User: The target is the YdhG-like domain-containing protein.

Target sequence: MDAHIAAIKDWRGETLARLRDIIRQADPDVVEEWKWAIPVWSHDGILCTGEIYKNAVKTTFPRGAALDDPSGLFNSSLGGNTRRAIDFPVGARIDAKALTALIRAAVALNTAKKADARPSRAAKRSDAVATKPRSK

Starting binder: SKKIRKEIRELEREISKYLDFTQSKREESKETLIFMLQIFADRVKADDDLDKKLRRYFLKEIKRLIKKLKQ

The predicted pose of the binder on its target:
Amino acid sequence: MDAHIAAIKDWRGETLARLRDIIRQADPDVVEEWKWAIPVWSHDGILCTGEIYKNAVKTTFPRGAALDDPSGLFNSSLGGNTRRAIDFPVGARIDAKALTALIRAAVALNTAKKADARPSRAAKRSDAVATKPRSK
Amino acid sequence: SKKIRKEIRELEREISKYLDFTQSKREESKETLIFMLQIFADRVKADDDLDKKLRRYFLKEIKRLIKKLKQ
Repeated sequence: MDAHIAAIKDWRGETLARLRDIIRQADPDVVEEWKWAIPVWSHDGILCTGEIYKNAVKTTFPRGAALDDPSGLFNSSLGGNTRRAIDFPVGARIDAKALTALIRAAVALNTAKKADARPSRAAKRSDAVATKPRSK
Repeated sequence: SKKIRKEIRELEREISKYLDFTQSKREESKETLIFMLQIFADRVKADDDLDKKLRRYFLKEIKRLIKKLKQ
């Protein structure tokens, strides 16, 4: 990770470094990975990426469509079935507070989906027939 | 399947000659493979220096492999 960022000698390297710092502060347990020549951050699965383009640094969230994004950070890959992305062009300011919230939501979603893959208690089994409406 | 993972590694090898990255050395889940192939497609689309015929070939092969993984 450090060598990759250091090799990017322009504003994109600085932007990627700041993205990395925000991710690591948002999730101290995050795992940094190098997959298919790009940075990947994982916690119970992939959270997001750090991609370098000619005119942008991009972070893609594989489950971004399922995340609440109240600050409107997602601005790319908006037509994706499940993925969403944030493009940071030159001079873009990273909203660290909003991004921290998005990272934490991604962790919670991954953890919840991992828990659902385990054998569940028989929560749908009901001794009481749910045909009687609750009257008030 | 074992065949589709081999085809993906072969495509990675071809792409790596033209994109700045190293090949993956680890087996990945189907979901991760689909996601990373989508990222490759985005990178191939965005690379202005890539030969137009080669770009078309890579995008066609990426799309084919994603379709196979979803079967």

Advisor: All structures and binding effects here are computed predictions, not measurements.

User: Is E7Q in the binder deleterious to binding?

Advisor: No, it is predicted to be neutral, so the starting design stays. Neither side chain at this helix 1 position makes lasting contact with the target. Elsewhere, binder I39 meets target I38, while binder L33 leaves target W36.

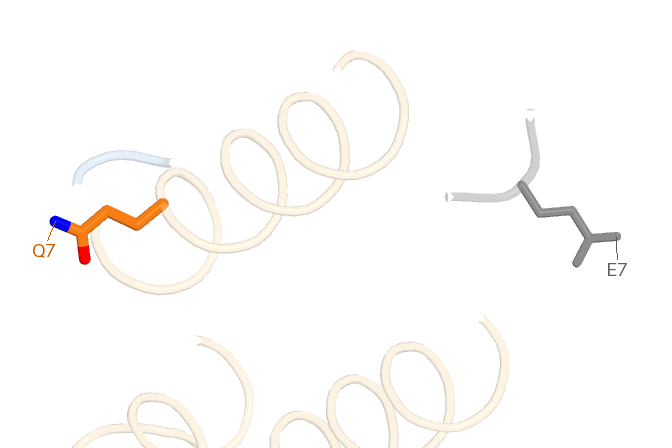
E7Q, with the old binder overlaid on the new pose: old side chains are gray, new ones orange, and target residues, when near enough to appear, blue. Only one of the repeated predictions is pictured each time, with dashes for its possible hydrogen bonds; the discussion ignores those that don't recur across predictions.

User: Does Q38N strengthen or weaken the complex?

Advisor: Neither, in the prediction, and it is not kept. The longer and shorter amides at this helix 2 position both just graze target R83.

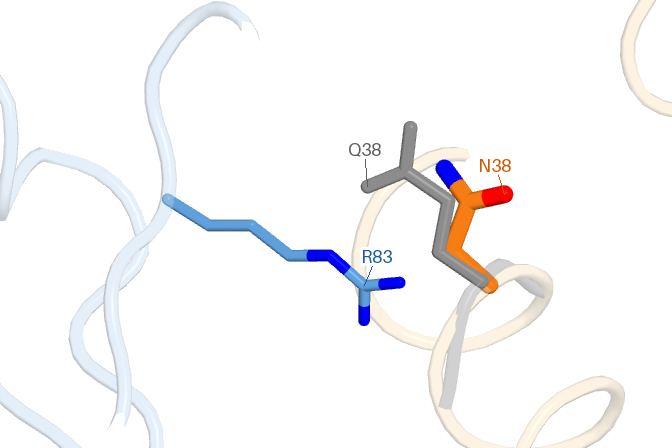
Q38N beside target R83.

User: Would E12Q+S16G+R26E bind better or worse than the best design so far?

Advisor: About the same, as modeled, so it is set aside. Binder positions 12 and 16 in helix 1 and loop position 26 stay off the interface. Binder Q38 gains a hydrogen bond to target R83, and binder D42 a salt bridge to target K58, without evident benefit.

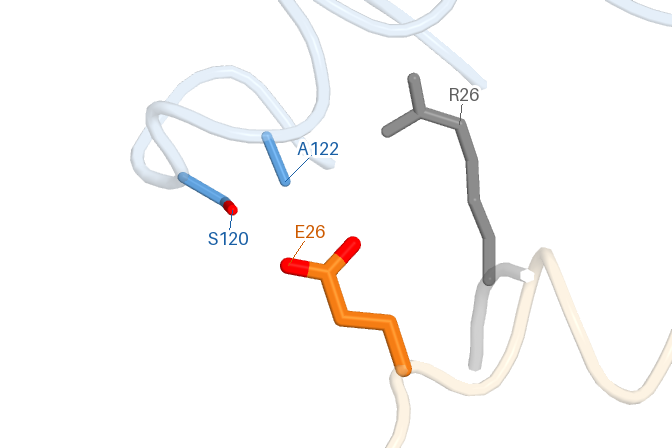
R26E with target S120 and A122, the old binder overlaid on the new pose.

User: Does F21V harm binding?

Advisor: No, its predicted effect is neutral, and F21 stays. Neither the aromatic ring nor the smaller valine engages the target from this binder loop.

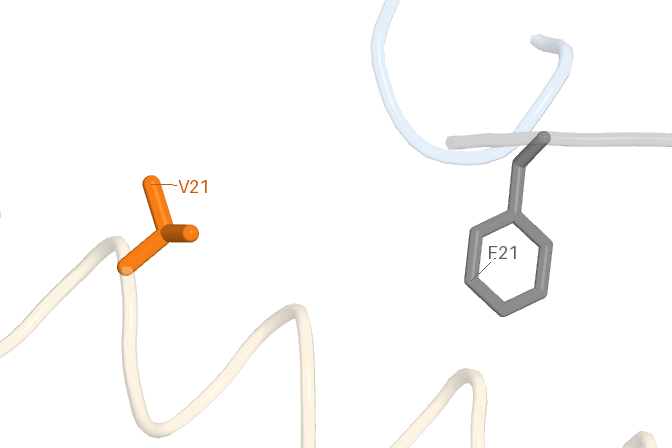
F21V in overlay, with no target residue close enough to show.

User: Does D20V tighten or loosen the complex?

Advisor: It is expected to do neither, and is dropped. This loop position lies off the interface whether charged or hydrophobic. New contacts from binder I39 to target I38 and binder D42 to target K58 bring no clear gain.

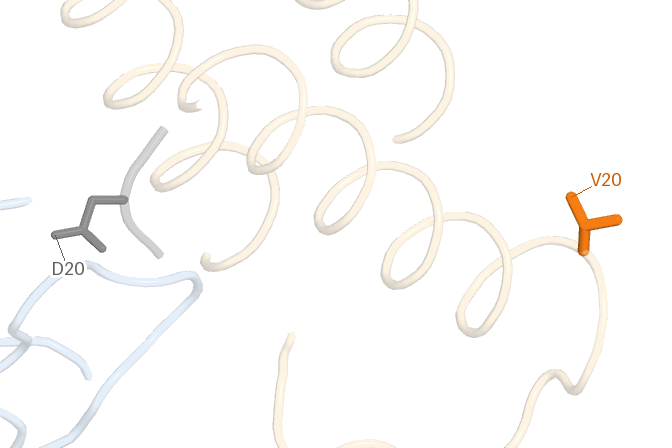
D20V in overlay, with no target residue nearby.

User: Would the F21E variant bind better or worse?

Advisor: Predicted binding is about the same, so the starting design remains. Glutamate finds no lasting partner on the target either, which may explain why this loop position tolerates such different chemistry.

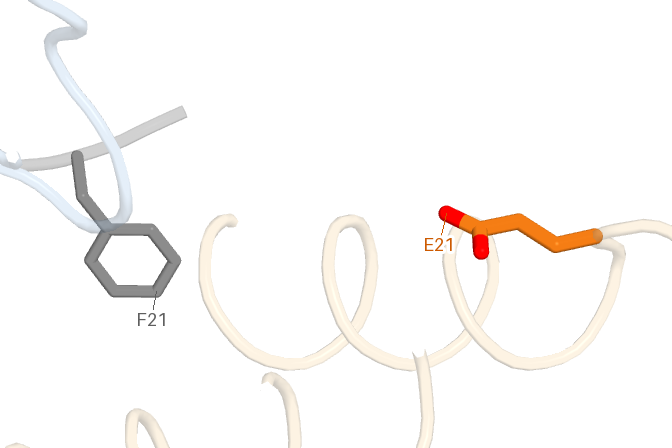
F21E in overlay, with no target residue in range.

User: Is E12D+R43E+D48L deleterious?

Advisor: Yes, it is predicted to be deleterious and is discarded. In helix 2, binder R43 lies against target I38 and Y53, whereas glutamate retains only Y53. Binder loop residue 48 loses its faint contact with target K54, and binder position 12 stays uninvolved. The shorter, oppositely charged side chain at 43 is a plausible cause, but the replacements are not separated.

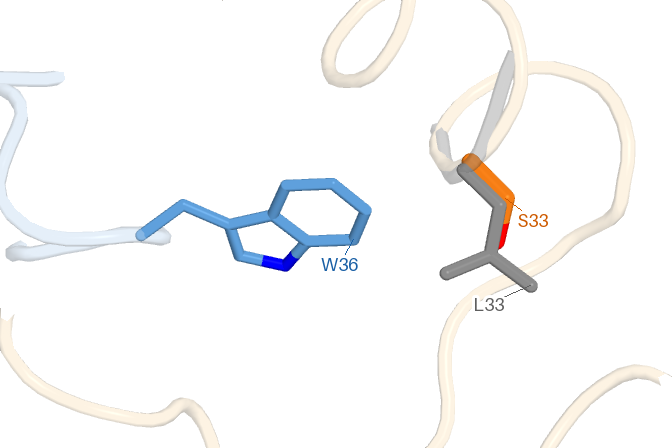
R43E.

User: Does M36A strengthen or weaken the complex?

Advisor: Before that comes L33S, alone on the starting design: it is predicted to be neutral and is not kept. Serine gives up this helix 2 leucine's contact with target W36, while binder I39 gains one with target I38, suggesting that the leucine is dispensable.

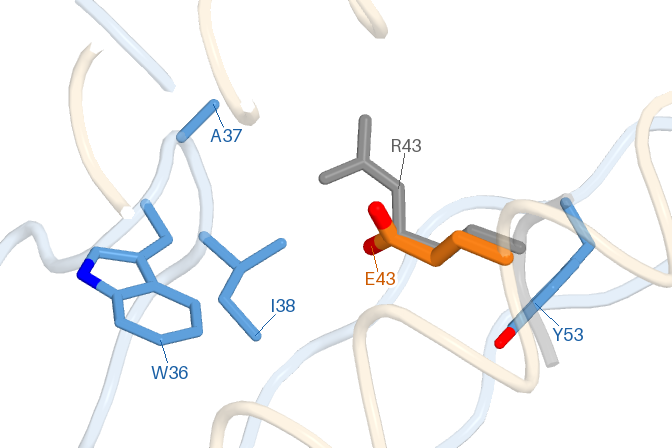
R43E, from E12D+R43E+D48L, with target W36, A37, I38 and Y53.

User: And M36A?

Advisor: It strengthens the predicted complex and becomes the best design so far. Methionine in helix 2 touches target W36 and I38; alanine keeps only W36. Binder T32 and F35 now also meet that tryptophan, and binder D42 pairs with target K58. Binder L33, I39 and R43 lose contact with target W36, E51 and I38, respectively. The smaller side chain probably lets the helix settle around the bulky ring.

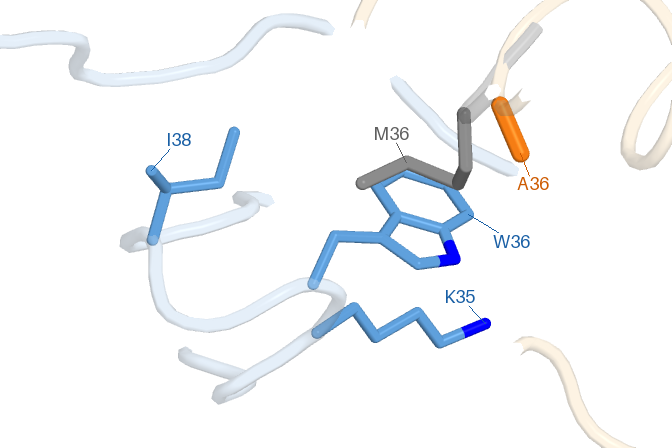
M36A with target K35, W36 and I38.

User: With M36A in place, would E7Q bind better or worse?

Advisor: Worse, by prediction, so it is left out. Position 7 still lies off the target, yet binder S24 and F40 lose their contacts with target W36. Local contacts do not explain why a previously neutral replacement now has a cost.

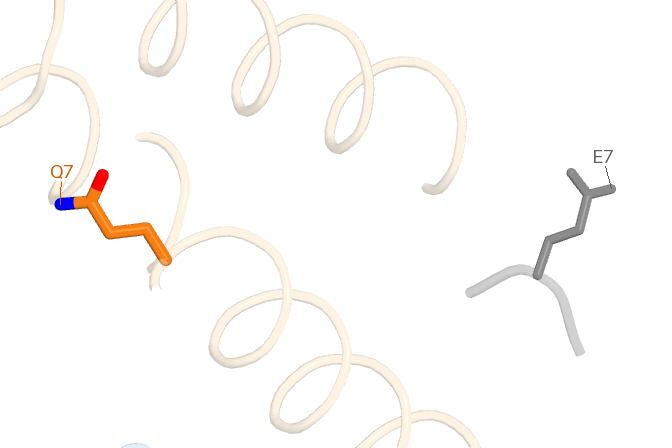
E7Q in overlay, with no target residue near enough to draw.

User: Is I39V deleterious?

Advisor: Yes, in the model, so I39 stays. The shorter valine in helix 2 keeps target T60 and adds target E51, and binder R43 gains a backbone hydrogen bond with target Y53. However, binder S24 and F40 release target W36. Isoleucine's extra carbon may help seat the helix.

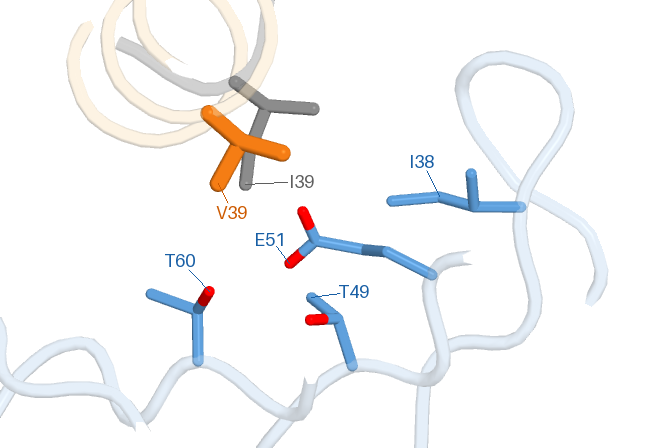
I39V among target I38, T49, E51 and T60.

User: Does E7Q+S16N+T32A strengthen or weaken the complex?

Advisor: It weakens the modeled complex and is dropped. Binder T32 in helix 2 rests against target W36, while alanine only skims target W36 and I46. Binder Q7 grazes target A37, and binder N16 stays clear. Binder S24 and F40 lose target W36, and binder D42 loses target K58. Since E7Q alone is unfavorable here, T32A cannot be singled out.

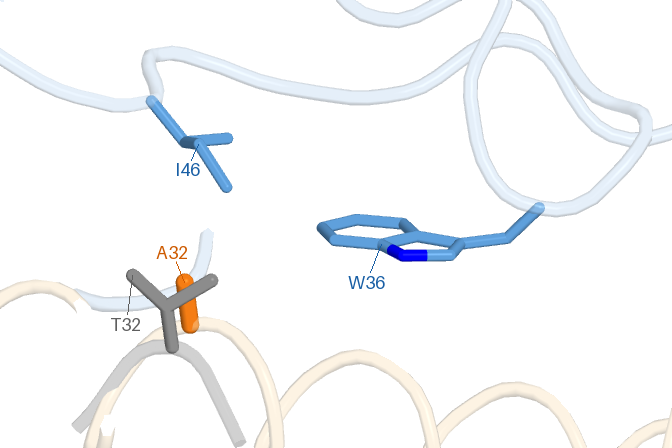
T32A with target W36 and I46.

User: Would E14D bind better or worse than the best design so far?

Advisor: It is predicted to bind worse, so this variant is not adopted. Neither acidic side chain engages the target from helix 1, and the contacts offer no explanation.

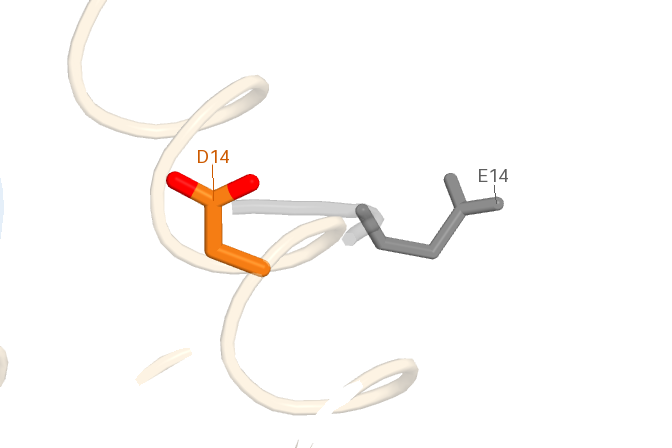
E14D in overlay, with no target residue close by.

User: Is E10L+E14D+D48Q deleterious?

Advisor: No, it is predicted to be advantageous, and joins M36A in the best design so far. Binder positions 10 and 14 in helix 1 remain off the interface. In the loop, neutral Q48 trades the aspartate's salt bridge with target K54 for a glancing contact. Binder R43 gains a hydrogen bond to the backbone of target I52, while binder K25 approaches the like-charged target K35. The new bond may help, but no single replacement can take the credit.

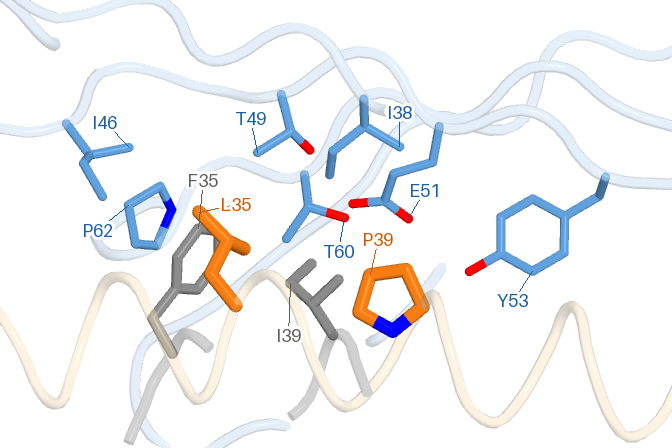
D48Q.

User: Does F35L+A36L+I39P, made on the earlier design carrying only M36A, strengthen or weaken the complex?

Advisor: It is predicted to weaken it greatly, and is discarded. In that design, binder F35 nestles among target W36, I46, T49, T60 and P62, with binder A36 against target W36 and binder I39 against target T60. The variant cannot be placed reliably. Proline may disrupt helix 2, while the leucines remove a ring and restore bulk, but these effects cannot be separated.

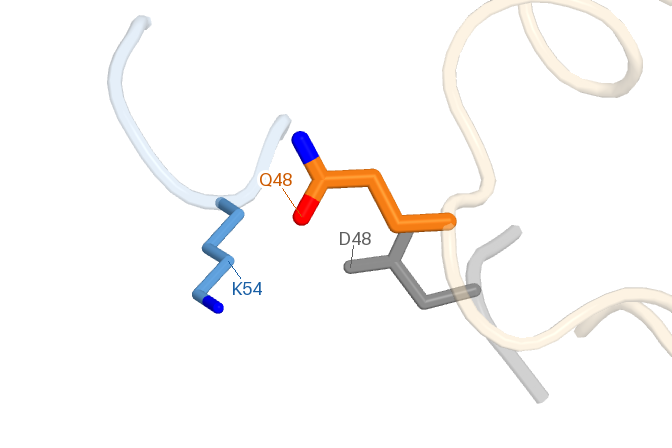
D48Q, from E10L+E14D+D48Q, beside target K54.

User: Would E7Q+Q38N+I39V bind better or worse than the best design so far?

Advisor: Worse, as computed, and it is not kept. The pose shifts: binder Q7 meets target A37, binder N38 retains target R83, and binder V39 touches target E51 as well as T60. Binder L11, F35 and D42 gain contacts, but binder T22 and S24 lose their hold on the target's W36–A37 loop, which may outweigh those gains.

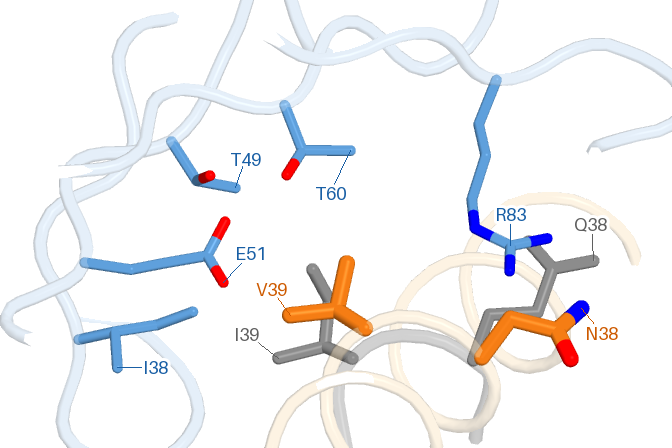
I39V and Q38N with target I38, T49, E51, T60 and R83.

User: Is K2R+E28H+Q48P deleterious?

Advisor: Yes, severely so in the prediction, and it is dropped. Binder loop residue 28 loses its salt bridge to target K35, while binder position 2 stays clear and 48 still grazes target K54. Binder T22 and S24 let go of the target loop, and binder D42 nears the similarly negative target E51.

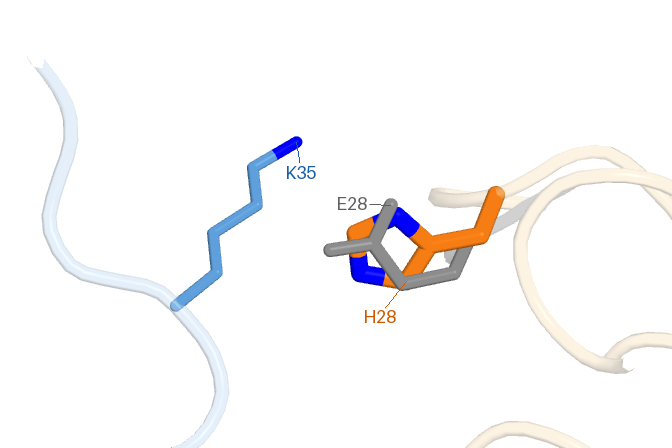
E28H, within K2R+E28H+Q48P, beside target K35.

User: Does E28H alone strengthen or weaken the complex?

Advisor: It greatly weakens the predicted complex, so E28 stays. Mostly uncharged histidine cannot replace glutamate's salt bridge to target K35, and the same loop losses and close approach of acids recur. This replacement suffices for a large loss, suggesting that the bridge anchors the binder loop.

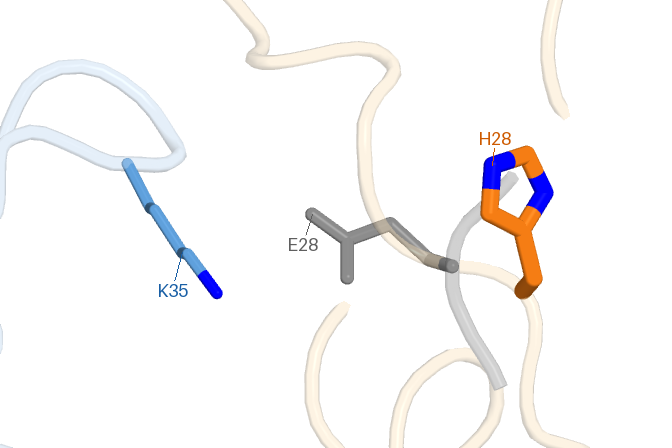
E28H alone beside target K35.

User: Which design is best overall, and what does this target want?

Advisor: The best carries E10L+E14D+M36A+D48Q and is predicted to bind far better than the start.

Final binder: SKKIRKEIRLLERDISKYLDFTQSKREESKETLIFALQIFADRVKADQDLDKKLRRYFLKEIKRLIKKLKQ

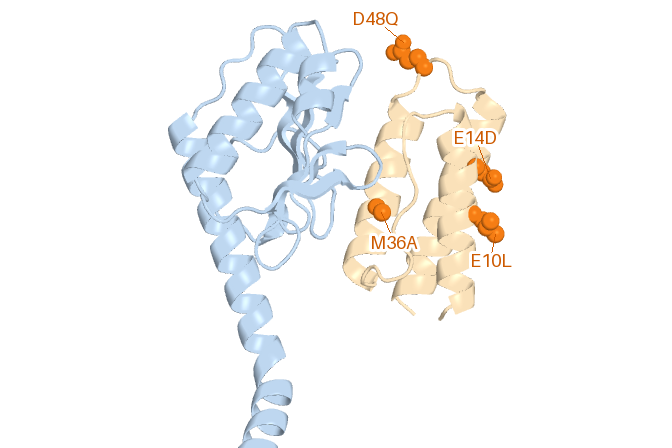
The final complex, with the target pale blue, the binder pale orange and changed side chains as orange spheres.

The predictions favor surrounding target W36 with binder T22, S24, T32, F35 and F40, with a small alanine at binder position 36. Aromatic F35 also covers target I46, T49, T60 and P62, while binder I39 meets target T60 and binder A46 meets target Y53.

Around that core, they favor acids facing the target's positive residues: binder E28 with target K35, binder E31 with target R63, and binder D42 with target K58 and R83. Binder R43 adds a hydrogen bond to the backbone of target I52.

In the binder, they disfavor histidine at 28, valine at 39 and, on evidence from combined replacements only, proline in helix 2 or an acid at 43. Even positions off the interface, such as 7 and 14, need checking in each new background.